Student: This site mixes exposed hydrophobic side chains with many acidic ones and a few basic ones. How does a binder cover the greasy parts while satisfying the charges around them? The target is a DUF6894 domain-containing protein from an unclassified Methylobacterium.

Target sequence: MKLYFDFDDGRTQLRDEEGIDLPDVETARTEVLKTLGEIAKDALPKSDQQAFRATVRNASGDVVYSAKVTISGEQHEPSRT

The starting minibinder, 86 residues long: SNRRLIIGEMGIRKLKKSDKGVLYVFRYRARYEDDDEDDYIYKNIFRVIVDGKLIIFDSASSDDEEEIEKKEQEKAKELYEKYLLQ

The two are predicted to dock like this:
């Protein structure tokens, strides 16, 4: 099946116009999750409050899988004496 | 403080195909929002798929567009010869 991979960095959406033939949605799930991992690696450690989202569409435009990676770091103030 | 990563110009391309499977690359470029607009890092993520199974996952990166293109060509030849050419 031909599947299309869209990405969102929290501000800009990037639409896949080319697509790729994959045997099933489970293969697309694996690809999406590994790709989001690479993007998160590129963002860390400088980005600690950002989310990246990926959406897999079929040829009919239906969403068949989506995933989100959230980086959420929190600075805590030490107790003073 | 939080520096947002901006992902630009992203695409998937089939690089090689054989009776055994497909090699494709996921390309993107990235910069931090507060960097210069031309201060990108280029990333390639390679995948070899045989019978619908991912058998190779690999990546390359560079801040030089010519270098990443050269790395892509070298990796594509290597992966094709090892996994698709037989």
């Amino acid at each position: 099946m031909k599947l299309y991979f869209d990405f969102d960095d929290g501000r800009t959406q990037l639409r896949d116009e080319e697509g790729i033939d994959l045997p099933d949605v489970e293969t697309a799930r694996t690809e999406v999750l590994k790709t989001l991992g690479e993007i998160a690696k590129d963002a860390l450690p400088k980005s600690d409050q950002q989310a990246f989202r990926a959406t897999v569409r079929n040829a009919s435009g239906d969403v068949v899988y989506s995933a989100k990676v959230t980086i959420s770091g929190e600075q805590h103030e030490p107790s003073r004496t | 403080s939080n520096r947002r990563l901006i992902i630009g110009e992203m695409g998937i391309r089939k690089l090689k195909k054989s009776d055994k499977g497909v090699l494709y690359v996921f390309r993107y470029r990235a910069r931090y929002e507060d960097d210069d607009e031309d201060d990108y890092i280029y990333k390639n993520i390679f995948r070899v798929i045989v019978d619908g199974k991912l058998i190779i996952f690999d990546s390359a990166s560079s801040d030089d567009e010519e270098e990443i293109e050269k790395k892509e060509q070298e990796k594509a030849k290597e992966l094709y010869e090892k996994y698709l050419l037989q």

Tutor: We can compare each step's mutations in the binder with the parent sequence, meaning the best design so far. Every structure, gain, loss and tie here is computed rather than measured.

Student: What comes of proline in place of Leu54?

Tutor: Predicted binding is improved, and Pro54 enters the parent sequence. Leucine, on the binder's fifth strand, only grazes a target helix, whereas proline rests against its Thr27 and Glu31. Binder Ile12 also gains contact with target Asp16 and Glu18. The compact ring probably fits this helix surface more closely.

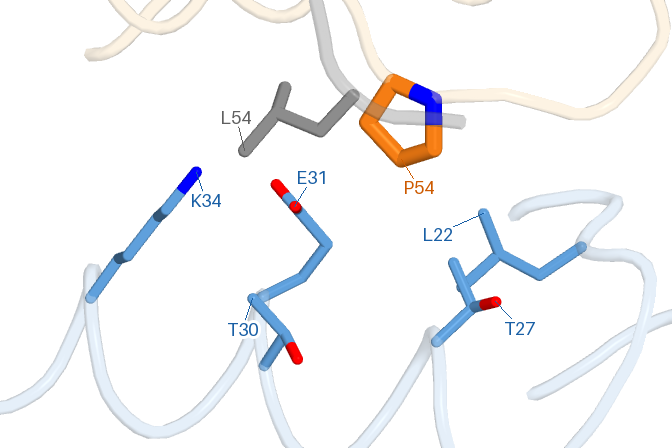
Proline (orange) in place of Leu54 (gray), with target residues including Thr27, Glu31 and Lys34 in blue. These views use one predicted model apiece and draw its polar contacts as dashes; a bond that most other predictions lack is treated as absent in the text.

Student: And glutamate in place of Asn2, leucine in place of Met10 and lysine in place of Tyr32?

Tutor: That design ranks far lower. Glu2 loses asparagine's hydrogen bonds to the target's Ser47 to Gln49 stretch, and Lys32 loses tyrosine's to the backbone of target Asp42 and Ala43. Leu10 still touches target Phe7 and Leu14, so the lost bonds are the likelier cause.

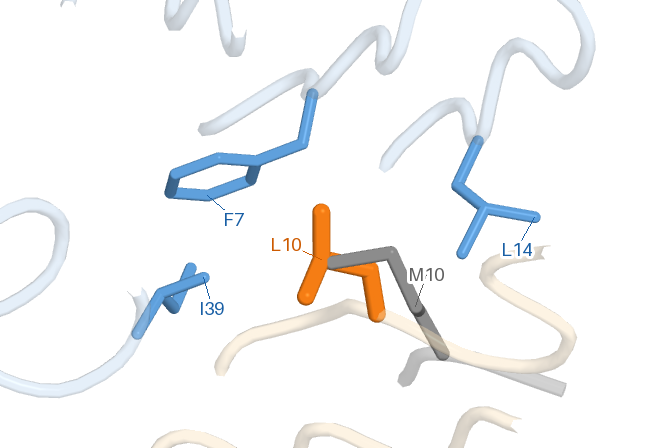
Leucine in place of Met10, with target Phe7, Leu14 and Ile39.

Student: What about glutamate in place of Arg4, valine in place of Ile7 and leucine in place of Pro54?

Tutor: Together they underperform in silico. Glu4 forms a salt bridge with target Arg11 but gives up a hydrogen bond to the backbone of target Asp9. Val7 loses packing against target Asp9, Leu14 and Ile39, and Leu54 hardly reaches the helix. The new charge pair apparently cannot offset these losses.

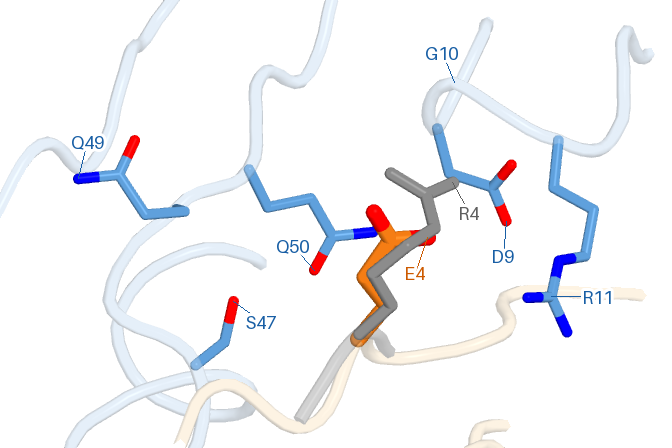
Glutamate in place of Arg4, with target Asp9, Arg11 and Gln50.

Student: How does tryptophan in place of Ile45 fare?

Tutor: It gives a poorer predicted binder. Either side chain, on the fourth strand, lies against target Glu38. Elsewhere, binder Ile7 gains target Phe52, while binder Ile12 loses target Asp16 and Glu18. The bulky ring may shift how the sheet sits.

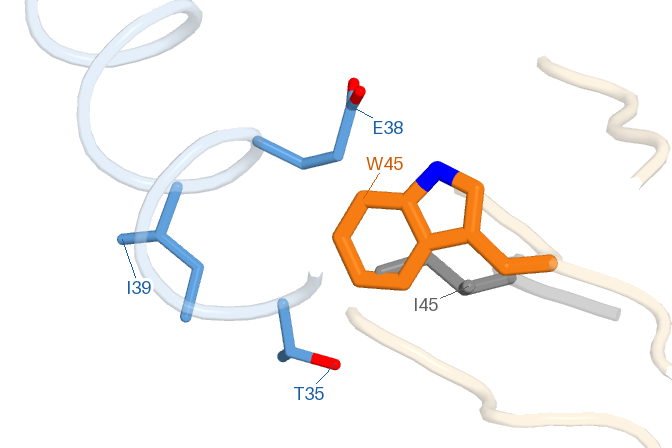
Tryptophan in place of Ile45, with target Thr35, Glu38 and Ile39.

Student: And leucine in place of Ile6?

Tutor: Predicted binding is essentially unchanged, and the parent sequence keeps Ile6. This first-strand residue goes from brushing target Asp9 to leaning on target Arg11, while binder Arg4 loses its hydrogen bond to Asp9, perhaps an even trade.

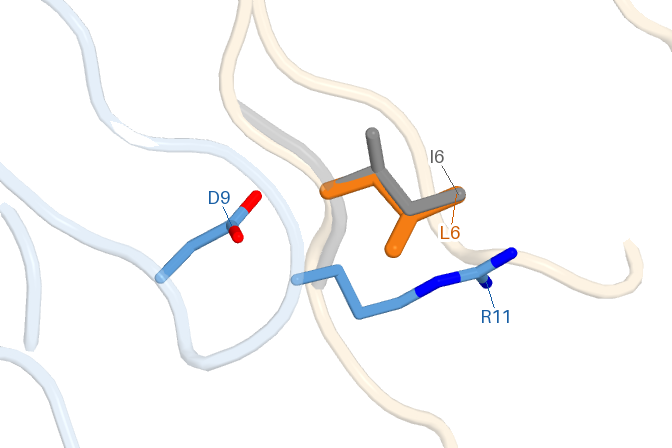
Leucine in place of Ile6, with target Asp9 and Arg11.

Student: What happens with isoleucine in place of Leu5 and alanine in place of Arg47?

Tutor: This step is predicted to be severely damaging, and no reliable binding arrangement emerges. In the parent sequence, Leu5 nestles against target Asp42, Ala43 and Phe52, while Arg47 makes a salt bridge with target Glu31 and a hydrogen bond with Thr35. Alanine can make neither, but the two mutations' effects cannot be separated.

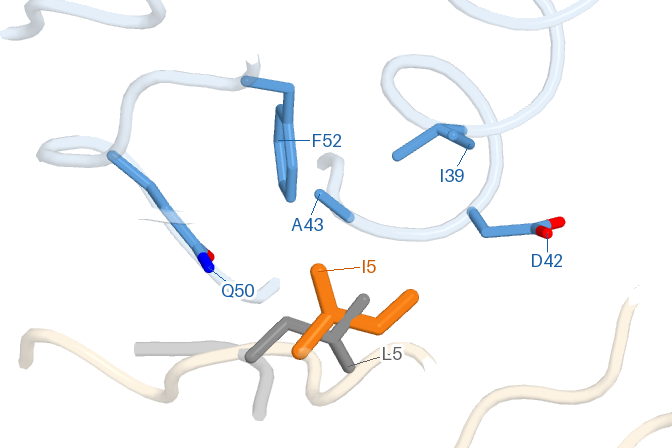
Isoleucine in place of Leu5, with target Asp42, Ala43 and Phe52.

Student: Suppose we have valine in place of Ile7 and glutamate in place of Lys16?

Tutor: Predicted binding is reduced. Val7 keeps its backbone hydrogen bond to target Asp9 but no longer reaches Leu14 or Ile39. Binder position 16 has no lasting target contact either way, so the shorter side chain is the natural suspect, although a charge effect remains possible.

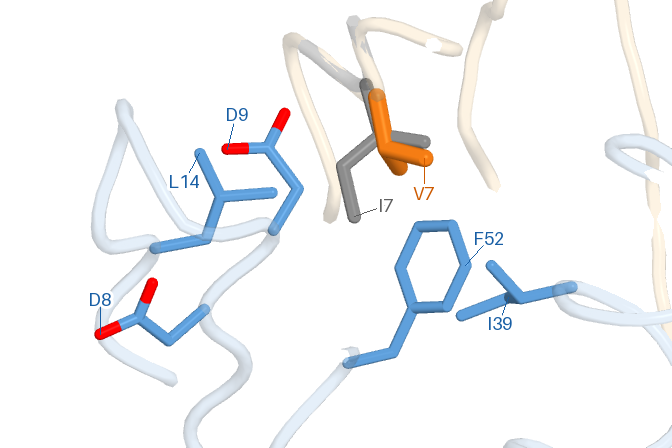
Valine in place of Ile7, with target Asp9, Leu14 and Ile39.

Student: What of leucine in place of Ile7, tyrosine in place of Phe57 and alanine in place of Ser59?

Tutor: The combination ranks lower. Leu7 trades target Leu14 for Phe52, Tyr57 adds a hydrogen bond to target Glu38, and position 59 stays marginal. Binder Ile12 loses target Asp16 and Glu18, which may matter, but the contacts single out no mutation.

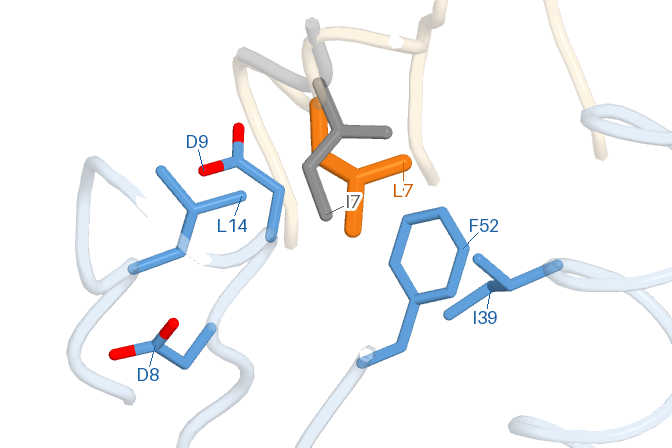
Leucine in place of Ile7, with target Leu14, Ile39 and Phe52.

Student: And alanine in place of Leu5, proline in place of Tyr28 and arginine in place of Ile45?

Tutor: The result is a far poorer predicted binder that cannot be placed on the target with confidence. Alanine removes most of Leu5's hydrophobic bulk. Tyr28 normally covers target Ile39 and hydrogen-bonds to Asp42, and proline could also disrupt the binder's third strand. Any of the three mutations may contribute.

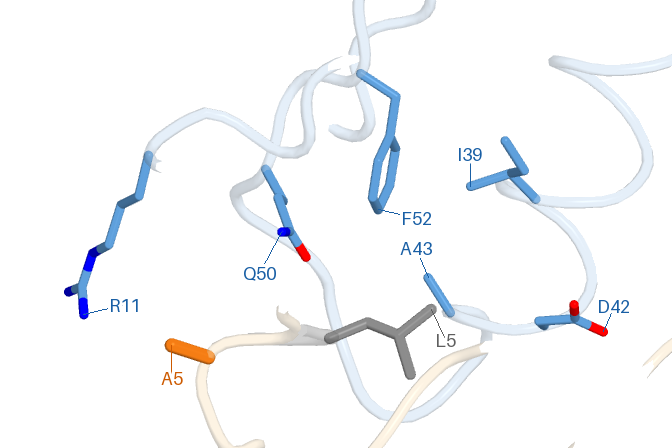
Alanine in place of Leu5, laid onto the parent sequence's pose, with target Asp42, Ala43 and Phe52.

Student: How about arginine in place of Leu5, phenylalanine in place of Ile7 and isoleucine in place of Phe26?

Tutor: Predicted binding is greatly reduced. Arg5 loses target Phe52 and the backbone hydrogen bond to Gln50, Phe7 exchanges target Leu14 for Phe52, and Ile26 loses target Phe7. Binder Asn2 also lets go of target Asp48 and Gln49. Adding charge and removing a ring beside the hydrophobic patch plausibly both hurt.

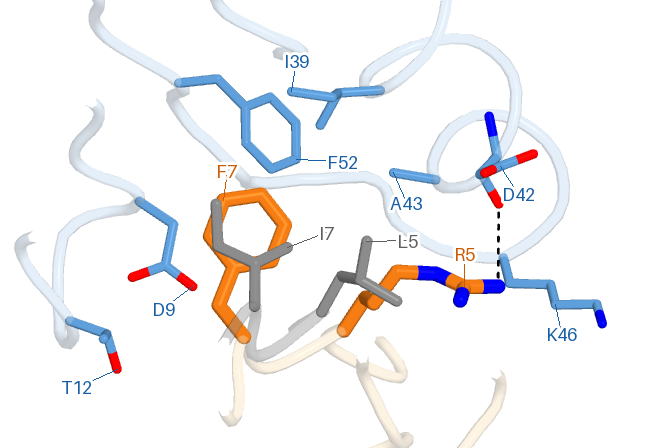
Arginine in place of Leu5 and phenylalanine in place of Ile7, with target Asp9, Ile39, Asp42 and Phe52.

Student: What follows from aspartate in place of Asn44, leucine in place of Pro54 and valine in place of Phe57?

Tutor: This variant underperforms in silico. Leu54 touches target Glu31 and Lys34 but misses Thr27, and Val57 keeps target Lys34 but loses Glu38. Position 44 makes no stable contact before or after. Thinner coverage of the helix is a reasonable explanation.

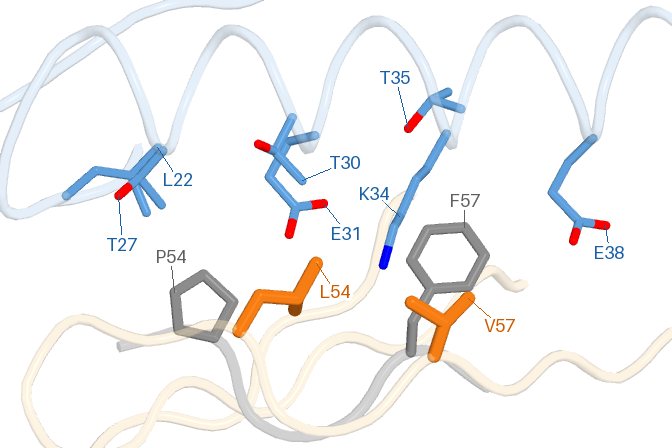
Leucine in place of Pro54 and valine in place of Phe57, with target Thr27, Glu31, Lys34 and Glu38.

Student: And serine in place of Asn2 with leucine in place of Ile7?

Tutor: The pair is predicted to be advantageous, and both join the parent sequence. Ser2 keeps the hydrogen bonds to the backbone of target Asp48 and Gln49, and swaps a bond to Ser47 for one to Asp48's side chain. Leu7 retains isoleucine's contacts and adds target Phe52. Fuller hydrophobic packing may help, though neither mutation appears alone.

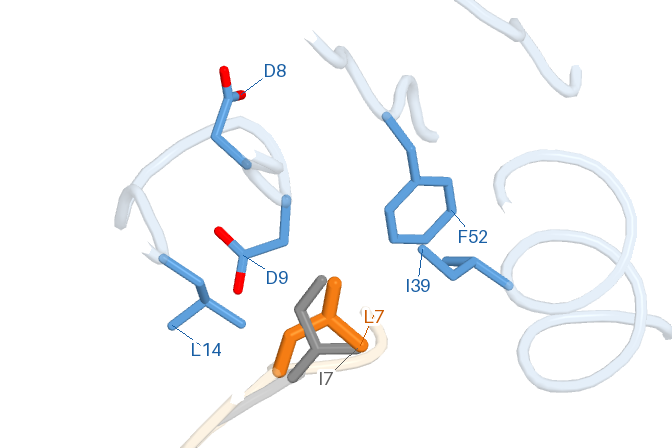
Leucine in place of Ile7, with target Asp9, Leu14, Ile39 and Phe52.

Student: What does tyrosine in place of Phe57 do by itself?

Tutor: It ranks far lower. Phenylalanine spans target Lys34 and Glu38, whereas tyrosine here hydrogen-bonds to Lys34's backbone and loses Glu38. The hydroxyl may be awkward to accommodate against the helix. The earlier Tyr57 design also fell despite keeping Glu38, so the contacts do not fully explain this.

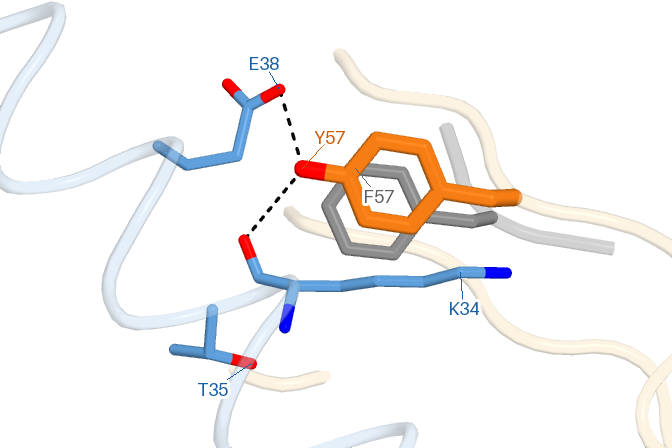
Tyrosine in place of Phe57, with target Lys34, Thr35 and Glu38.

Student: What about valine in place of Leu7, asparagine in place of Arg13 and valine in place of Ile45?

Tutor: Predicted binding is sharply reduced. Val7 keeps its backbone hydrogen bond but loses packing against target Asp9, Leu14, Ile39 and Phe52. Position 13 still skims target Glu18, and position 45 still meets Glu38. Valine again looks too short for position 7, though it always comes with other mutations.

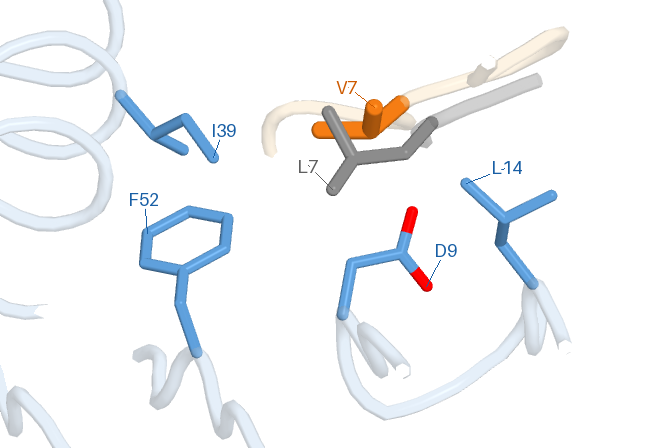
Valine in place of Leu7, with target Asp9, Leu14, Ile39 and Phe52.

Student: And aspartate in place of Ser1, tyrosine in place of Ser2 and tryptophan in place of Gly52?

Tutor: These are predicted to be very damaging, leaving no trustworthy pose to interpret. Tyrosine may not fit where Ser2 bonds to target Asp48 and Gln49, and tryptophan may strain the glycine loop near target Pro23. Ser1 has only a glancing contact with target Lys46.

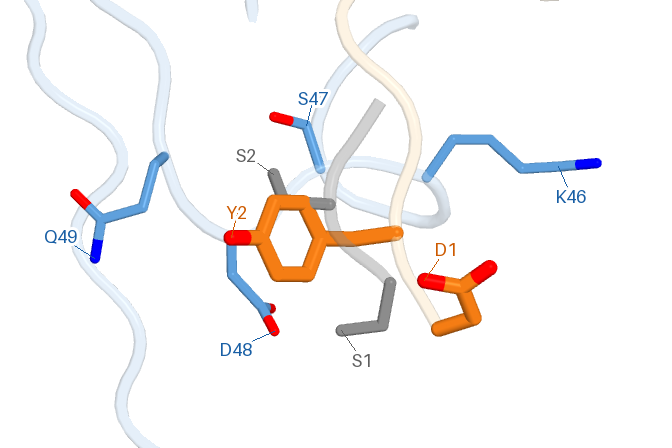
Tyrosine in place of Ser2 and aspartate in place of Ser1, with target Lys46, Ser47, Asp48 and Gln49.

Student: How about asparagine in place of Ser2, glutamine in place of Arg3 and alanine in place of Ser59?

Tutor: This design outperforms the parent sequence in silico, and all three are kept. Asn2 regains its hydrogen bond to target Ser47. Gln3 preserves the backbone pairing and packing with target Lys46 without putting a positive charge beside it. Ala59, like serine, scarcely meets target Glu38. Relief of repulsion is plausible, but this step does not isolate it.

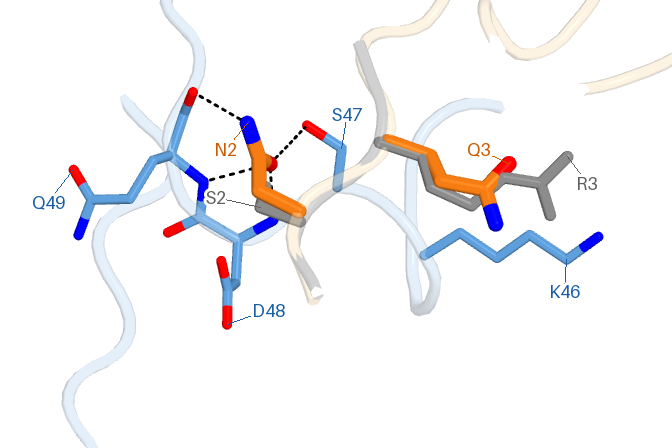
Asparagine in place of Ser2 and glutamine in place of Arg3, with target Lys46, Ser47, Asp48 and Gln49.

Student: Which design is best overall?

Tutor: That one, which ranks far higher than the start and has a confidently predicted interface. It carries glutamine in place of Arg3, leucine in place of Ile7, proline in place of Leu54 and alanine in place of Ser59.

Its sequence: SNQRLILGEMGIRKLKKSDKGVLYVFRYRARYEDDDEDDYIYKNIFRVIVDGKPIIFDAASSDDEEEIEKKEQEKAKELYEKYLLQ

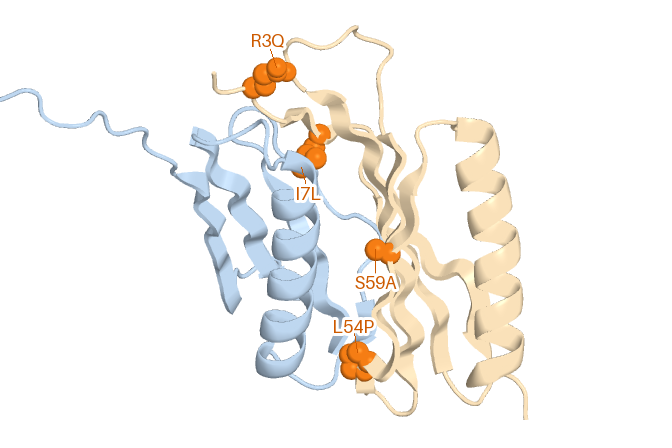
The final complex, with the target pale blue, the binder pale orange and side chains that differ from the start as orange spheres.

Student: So what does this target want from a binder?

Tutor: The predictions favor a hydrophobic center, with binder Leu5 and Leu7 against target Phe52, Met10 and Phe26 against target Phe7, and Ile12 against target Phe5 and Ile20. Along the target helix, they favor the binder's compact Pro54, medium-sized Ile45 and nonpolar aromatic Phe57.

Around that center, the best design supplies polar partners. Binder Lys43 and Arg47 pair with the helix's acidic residues, Tyr28 and Tyr32 hydrogen-bond to target Asp42, and Arg4 and Glu33 pair with target Asp9 and Arg11, respectively. A small polar residue at binder position 2 and a neutral one at 3 appear to suit the target's Lys46 loop.

The clearest things to avoid are tyrosine at 57 and tryptophan at 45, each of which reduces predicted binding alone. With less certainty, because the mutations come in groups, the predictions also disfavor valine at 7, glutamate or tyrosine at 2, and replacing binder Leu5, Phe26, Tyr28, Tyr32 or Arg47.